The target is MLP-like protein 423 isoform X1 from Nelumbo nucifera.

Target sequence: MESMKGEVVLNIPAQKAWEMYRDDEIISKINPNMLARAEYIEGDGSPGSLRVFKLGPAVQGYVRESTEKIEKVEAGRSITYSVIGGELRNMYDPYKATFSFIPLRGQEGEKCIAEWKAEFKPLSPSIPPPEKAKDAALGFLKHFDKFQLCR

Starting minibinder: SSDETDENAQLIILFIYRFFAQGAPALNADQRKDLLEVFKNGLDQAVEAGIITEEDRDELVDVLEEFLGD

In silico complex, binder last:
């Protein structure tokens, strides 16, 4: 079992970053026939919920869907999910990730530390750690600052 | 660009990053190139439909090339 982590500082209080992460707008629905979509096929985001990410008809793909199961929710603080279906399972089993939003001491009303951590077991010794997944996760968190400005 | 098209573009960017954070693409170079072309075509259709601007599309292509380029 291996692990990898990263963090970014956001110009958003932790509670607001948490609410943005949990807001269904991030999950929804620009144009489901053009690019991609995400939806809960079971549950509403509580532990045990299943969420599927699909490429839409306009993006015919080598990666058609991946499925995550919500394992744990610490309301206002962190969420842990496992990837239980999709192409990542060809490289790692298990694969779990945790997103966390931690108030920045002394600037709690303005900023937070957004963390991503993954725990994974490579299926073979030749499979490297998931550096591209880390880069994408940090890009995701960093973009909360830009998305907040558009709202 | 309008506030609606800018918001649409930022939602697409967030989704792209979130999708790749799952480690979804375990793709070789040929597969990454093909998928990049498919995404670019979908983004061009989104511009034509008025969902995003050409400036938004260029930003999205930069994000996609970060993960699907060389």
């Amino acid at each position: 079992m291996e692990s990898m982590k990263g963090e970014v500082v956001l110009n958003i209080p932790a509670q607001k970053a948490w609410e943005m992460y949990r807001d269904d707008e991030i999950i929804s629905k620009i144009n489901p026939n053009m690019l991609a979509r995400a939806e809960y096929i079971e549950g509403d985001g509580s532990p045990g919920s299943l969420r599927v990410f699909k490429l839409g008809p306009a993006v015919q793909g080598y990666v058609r869907e991946s499925t995550e199961k919500i394992e744990k929710v610490e309301a206002g603080r962190s969420i842990t999910y496992s990837v239980i279906g999709g192409e990542l399972r060809n490289m790692y089993d298990p694969y779990k990730a945790t997103f966390s939003f931690i108030p920045l001491r002394g600037q709690e009303g303005e900023k937070c530390i957004a963390e991503w951590k993954a725990e994974f077991k490579p299926l073979s010794p030749s499979i490297p750690p998931p550096e591209k997944a880390k880069d994408a996760a940090l890009g995701f968190l960093k973009h909360f600052d830009k998305f907040q400005l558009c709202r | 660009s309008s506030d609606e098209t800018d918001e649409n573009a930022q939602l697409i960017i967030l989704f792209i990053y979130r999708f790749f954070a799952q480690g979804a693409p375990a793709l070789n170079a040929d597969q990454r190139k093909d998928l990049l072309e498919v995404f670019k075509n979908g983004l061009d259709q989104a511009v034509e439909a008025g969902i995003i601007t050409e400036e938004d599309r260029d930003e999205l292509v930069d994000v996609l090339e970060e993960f699907l380029g060389d």

Every structure and binding effect here comes from prediction, with none measured in a laboratory.

## Variant 1

We begin with the binder's phenylalanine 15 to aspartate and leucine 43 to methionine. From helix 1, Phe15 touches target Ala36, Arg37, Ala38 and Phe53; from helix 2, Leu43 meets target Leu35.

Predicted affinity falls below that of the starting design, which remains our incumbent. Both replacements only graze the target, and trading a ring for a charge probably suits that largely nonpolar patch poorly.

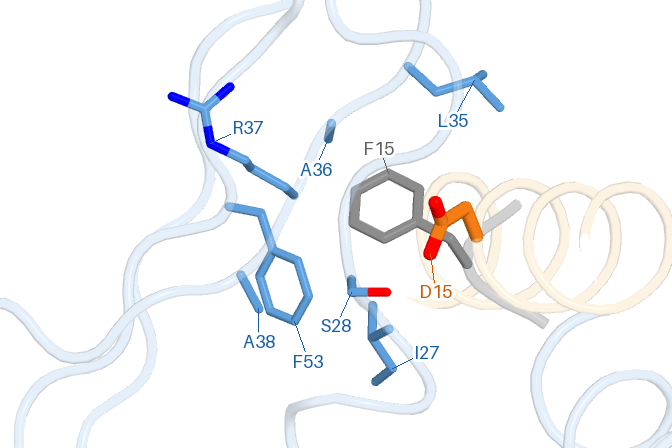
Phenylalanine 15 (old side chain, gray) to aspartate (new, orange), with target Ala36, Arg37 and Phe53 (blue). Each close-up shows one of several predicted models, with close polar atoms joined by dashes; the text counts only contacts that most of the models share.

## Variant 2

Next come glutamine 31 to arginine, aspartate 34 to valine and phenylalanine 67 to histidine. The first two, in helix 2, contact target Tyr62; the third, in helix 3, meets target Asp135 and Ala136.

Compared with the incumbent, this set is predicted to reduce affinity greatly. No reliable binding arrangement emerges, so contacts cannot tell us why.

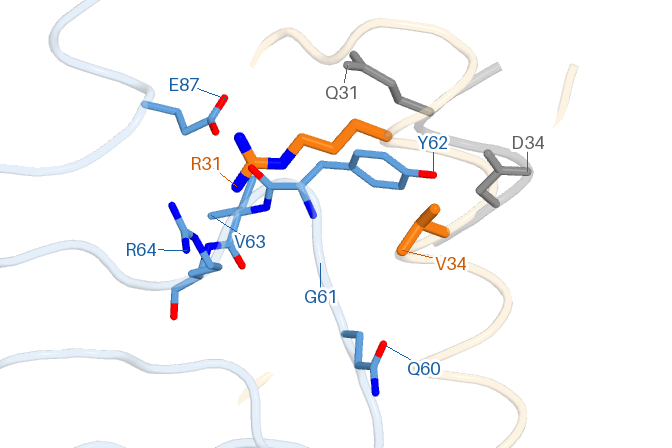
Glutamine 31 to arginine and aspartate 34 to valine, overlaid on the earlier pose near target Tyr62.

## Variant 3

Take glutamine 22 to leucine, valine 38 to alanine and alanine 46 to serine. In helix 1, Gln22 touches target Phe53 and hydrogen-bonds to Ser66 and Glu68. The helix 2 pair meet target Val59 and Met34, respectively.

Predicted binding goes up, and this becomes the incumbent. Leu22 rests against target Phe53, Ser66 and Tyr81, Ala38 keeps its partner, and Ser46 grazes target Asn31. Binder Arg18 gains a hydrogen bond to target Tyr21. Leucine's aromatic surroundings may repay the lost hydrogen bonds, though no mutation is tested alone.

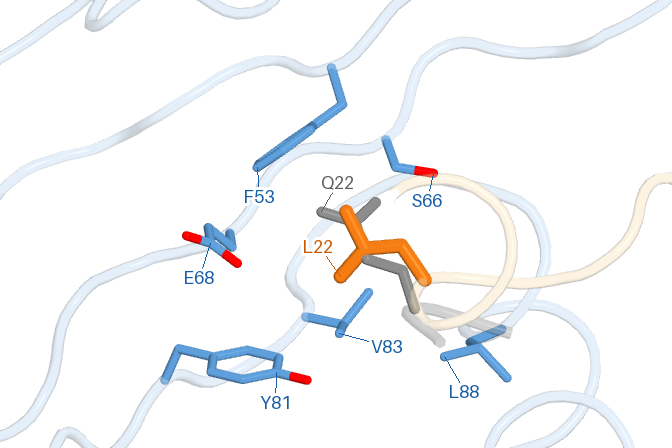
Glutamine 22 to leucine, with target Phe53, Ser66 and Tyr81.

## Variant 4

Now try phenylalanine 15 to isoleucine, phenylalanine 20 to tyrosine and alanine 26 to leucine. Phe15's target partners include Ile27, Ile30 and Phe53. Phe20, in helix 1, skims target Ala133 and Ala136, and loop residue Ala26 skims target Glu87.

This form is predicted to grip far less tightly. Its placement is uncertain, but isoleucine may underfill the space the ring occupied.

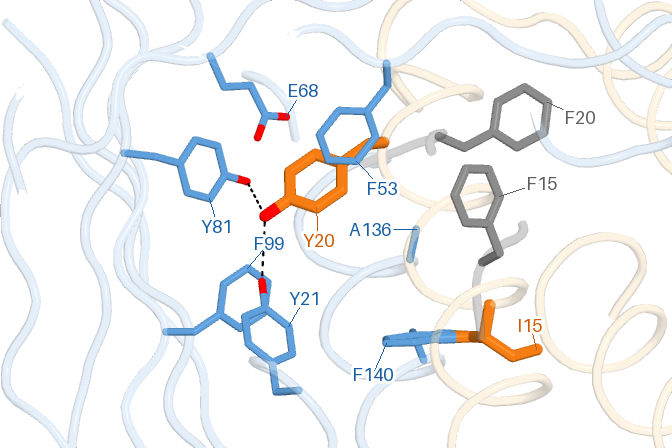
Phenylalanine 15 to isoleucine and phenylalanine 20 to tyrosine, with target Phe53 and Ala136.

## Variant 5

We pair glutamine 10 to aspartate with glycine 42 to alanine. Gln10, in helix 1, lies against target Lys146, Phe147 and Cys150; Gly42, in helix 2, brushes target Met34.

The prediction is that these may render the binder far less potent. Asp10 hydrogen-bonds to target His143 but loses Lys146 and Cys150, while Ala42 makes only glancing contacts. A shorter, charged side chain may sit poorly beside target Phe147.

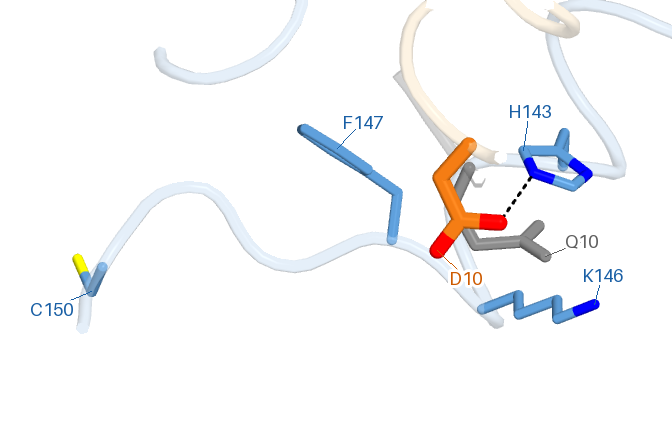
Glutamine 10 to aspartate, with target His143 and Phe147.

## Variant 6

Consider glutamate 7 to leucine, arginine 18 to phenylalanine and proline 25 to tryptophan. In helix 1, Glu7 touches target Phe147, while Arg18 lies among target aromatics, salt-bridging Glu68 and hydrogen-bonding Tyr21. Loop residue Pro25 meets target Val63.

If we make these mutations, computed binding is likely to be far poorer. The complex is unresolved, though phenylalanine cannot supply arginine's polar interactions, which may contribute.

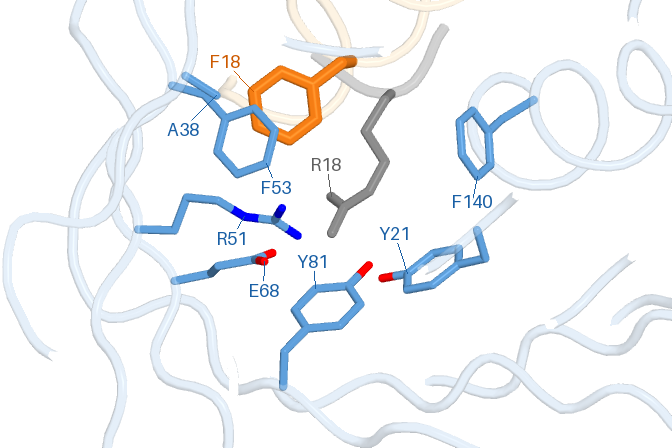
Arginine 18 to phenylalanine, overlaid on the earlier pose near target Tyr21 and Glu68.

## Variant 7

Within helix 1, we change leucine 14 to tryptophan, phenylalanine 15 to glutamine and tyrosine 17 to threonine. Leu14 contacts target Phe140, His143, Phe144 and Phe147; Phe15 occupies the target's Phe53 patch; Tyr17 spans target Ala136, Gly139, Phe140 and His143.

Predicted affinity is greatly diminished. Trp14 loses target His143 and Phe147, and Thr17 keeps only target Phe140. Gln15 hydrogen-bonds to the target backbone at Ile27 and Ala36, apparently too little to offset the lost packing.

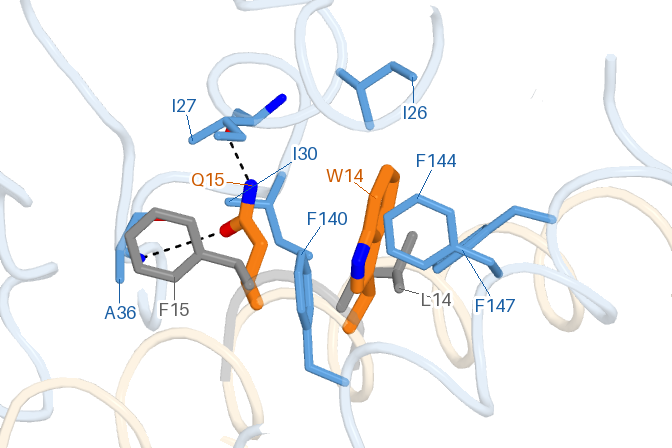
Leucine 14 to tryptophan and phenylalanine 15 to glutamine, with target Ile27, Ala36 and Phe140.

## Variant 8

Here we combine glutamate 7 to methionine with alanine 21 to arginine. Glu7 meets target Phe147, and Ala21, also in helix 1, sits against target Ala136 and Ala137.

Against the incumbent, the pair is predicted to reduce affinity sharply. There is no dependable structure to inspect, but arginine may be too bulky for alanine's place.

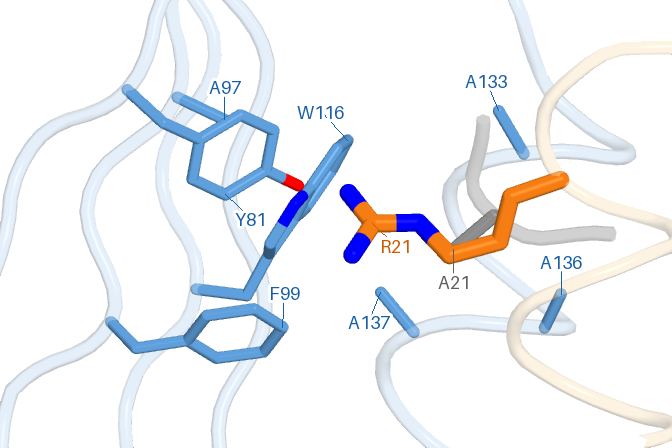
Alanine 21 to arginine, overlaid on the earlier pose near target Ala136 and Ala137.

## Variant 9

Now take tyrosine 17 to asparagine and phenylalanine 67 to aspartate. Both rings touch target Ala136, with Tyr17 reaching along that helix to His143.

Modelled binding goes far down, and the binder finds no convincing placement. Small polar residues probably cannot cover the helix as the rings do.

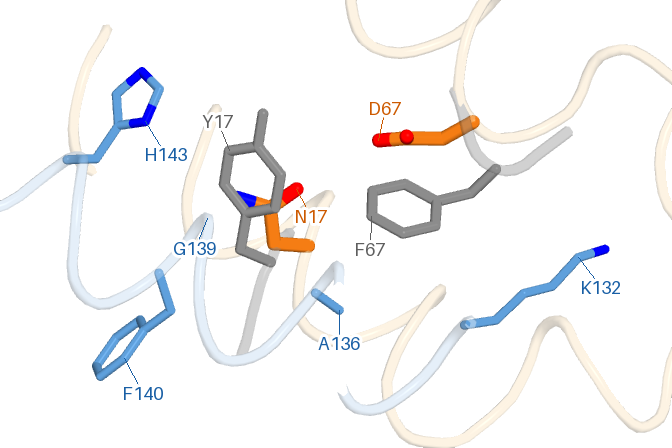
Tyrosine 17 to asparagine and phenylalanine 67 to aspartate, overlaid on the earlier pose near target Ala136.

## Variant 10

We try isoleucine 13 to threonine, phenylalanine 20 to arginine and glutamine 31 to isoleucine. Ile13, in helix 1, contacts target His143. Phe20 skims target Ala133 and Ala136, and Gln31 skims target Tyr62.

This form is expected to hold the target much less tightly. Its position is too uncertain to reveal a cause.

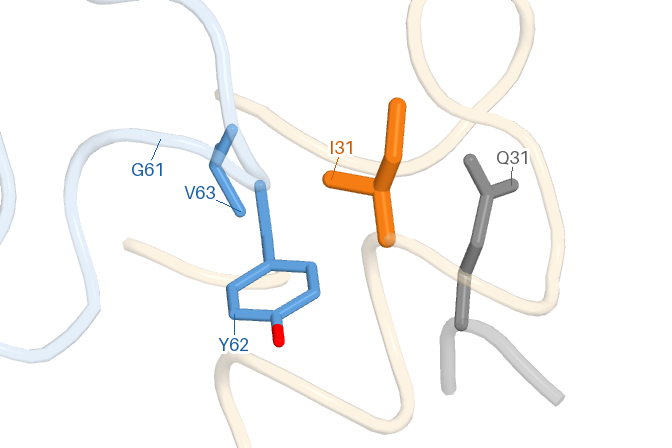
Glutamine 31 to isoleucine, overlaid on the earlier pose near target Tyr62.

## Variant 11

Next are glutamate 7 to arginine and leucine 27 to asparagine. Glu7 touches target Phe147, and loop residue Leu27 touches target Tyr62.

By prediction, these may leave the binder less potent than the incumbent. Arg7 keeps its partner, but Asn27 has no stable contact, suggesting that lost loop packing matters.

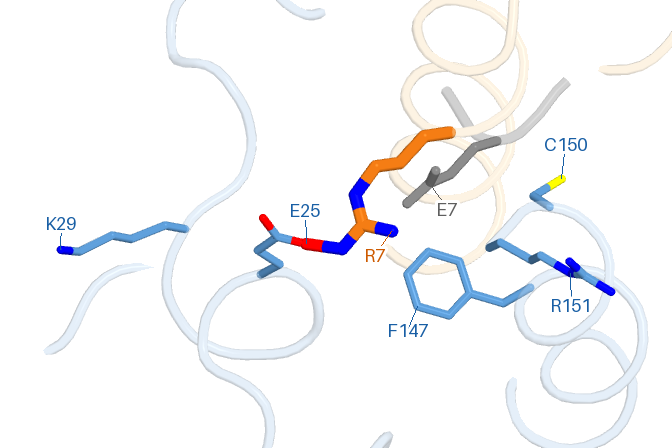
Glutamate 7 to arginine, with target Glu25 and Phe147.

## Variant 12

Glutamate 7 to arginine returns, with isoleucine 12 to valine in helix 1 and proline 25 to glycine. The original residues touch target Phe147, Leu35 and Val63, respectively.

With these mutations, predicted binding is likely to be comparable, and the incumbent stays. Arg7 and Val12 keep those partners, while Gly25 grazes target Met91 and Lys132. That points tentatively to binder Asn27 as the previous variant's problem.

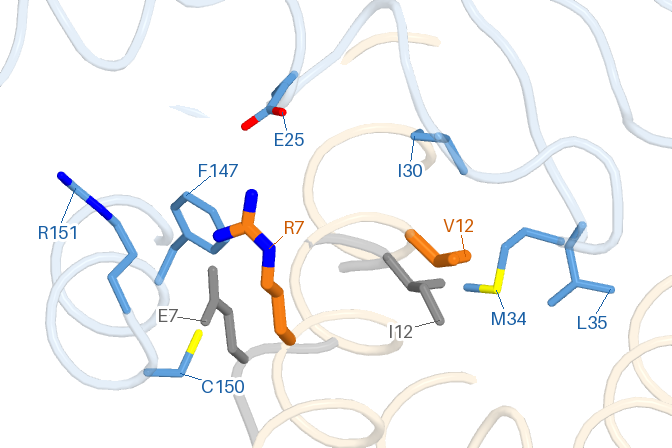
Glutamate 7 to arginine and isoleucine 12 to valine, with target Leu35 and Phe147.

## Variant 13

Consider aspartate 3 to alanine and phenylalanine 20 to leucine, both in helix 1. Asp3 has no stable target contact, and Phe20 skims target Ala133 and Ala136.

Predicted affinity improves, giving us a new incumbent. Neither position changes its contacts, but binder Phe19 gains target Arg64, and binder Pro25 gains target Leu88 and Pro130. The benefit may be indirect, through a resettled loop.

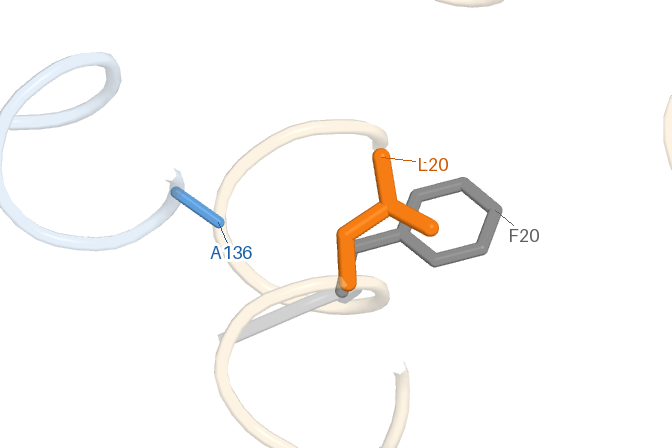
Phenylalanine 20 to leucine, with target Ala136.

## Variant 14

We change aspartate 6 to serine, arginine 18 to glutamine and serine 46 to leucine. Asp6, in helix 1, brushes target Cys150, and Ser46 brushes target Leu35. Arg18 engages target Glu68, Tyr21, Phe53, Phe99 and Phe140.

This set is predicted to cut affinity far below the incumbent's. Ser6 loses contact, Leu46 settles against target Leu35, and Gln18 retains only target Phe140. As in variant 6, losing arginine's charge and reach is a plausible cause.

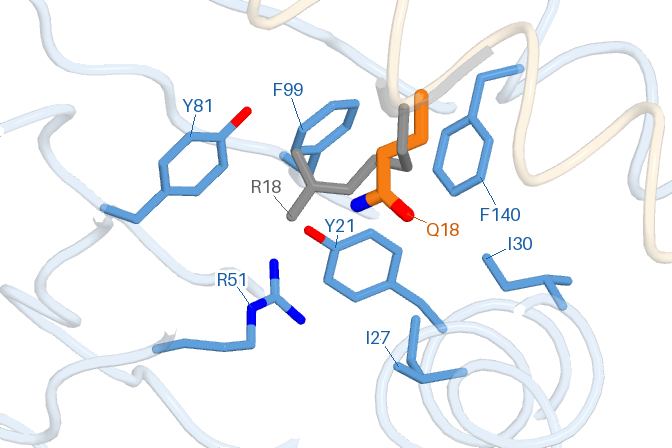
Arginine 18 to glutamine, with target Tyr21, Phe99 and Phe140.

## Variant 15

Now pair proline 25 to leucine with glycine 42 to alanine. Pro25 nestles among target Leu88, Met91, Pro130, Lys132 and Ala133; Gly42 grazes target Leu35 and Ala58.

Computed binding goes down. Leu25 keeps the same partners and Ala42 rests on target Ala58, so contacts do not explain the decline.

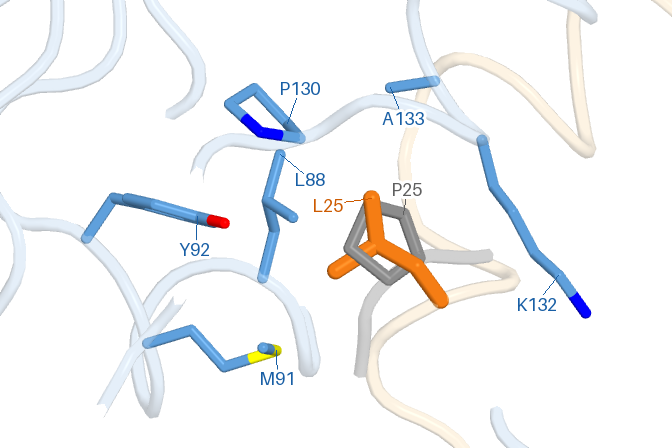
Proline 25 to leucine, with target Leu88, Met91 and Pro130.

## Variant 16

Take glutamine 10 to tyrosine, alanine 21 to leucine and alanine 38 to methionine. Gln10 hydrogen-bonds to target His143, Ala21 faces target Ala136 and Ala137, and Ala38 meets target Val59.

This form is predicted to grip far less tightly. Tyr10 loses the hydrogen bond, Leu21 reaches target Phe99, and Met38 shifts to target Tyr62. Binder Arg18 and Phe19 both lose packing, so the added bulk may displace helix 1.

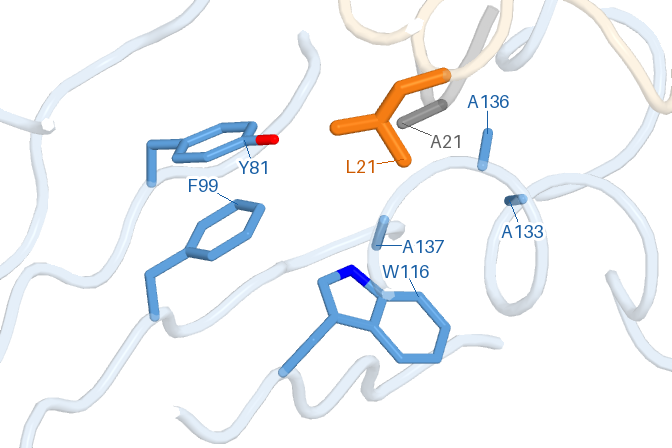
Alanine 21 to leucine, with target Phe99, Ala136 and Ala137.

## What the target wants

The best design is variant 13, predicted to bind far better than the start. It carries aspartate 3 to alanine, phenylalanine 20 to leucine, glutamine 22 to leucine, valine 38 to alanine and alanine 46 to serine.

Final sequence: SSAETDENAQLIILFIYRFLALGAPALNADQRKDLLEAFKNGLDQSVEAGIITEEDRDELVDVLEEFLGD

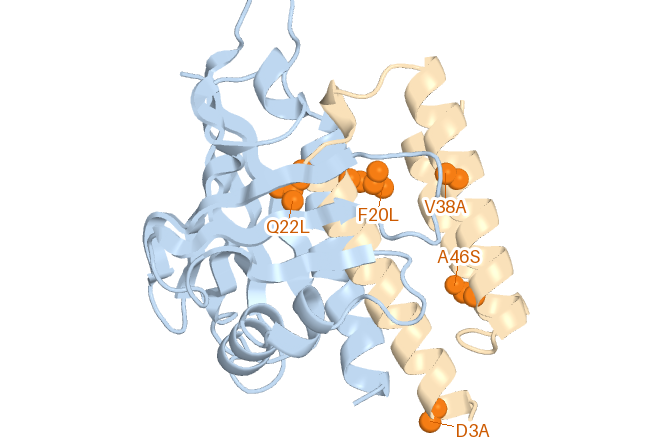
The final complex, with the target pale blue, the binder pale orange and the mutated side chains as orange spheres.

The predictions favor an interface carried by binder helix 1, though grouped mutations make each preference an inference. They favor Leu14 and aromatic Tyr17 against the target helix bearing Phe140, a ring at 15 beside target Phe53, and Arg18 reaching target Glu68 and Tyr21. Around that core, they favor neutral, polar Gln10, small Ala21, and leucines at 20 and 22, supported by Pro25 and nonpolar Leu27 in the loop.

They argue against small or polar replacements for the rings at binder positions 15 and 17, removing arginine at 18, or adding bulk at 21. A new hydrogen bond does not ensure better predicted binding when packing is lost along with it.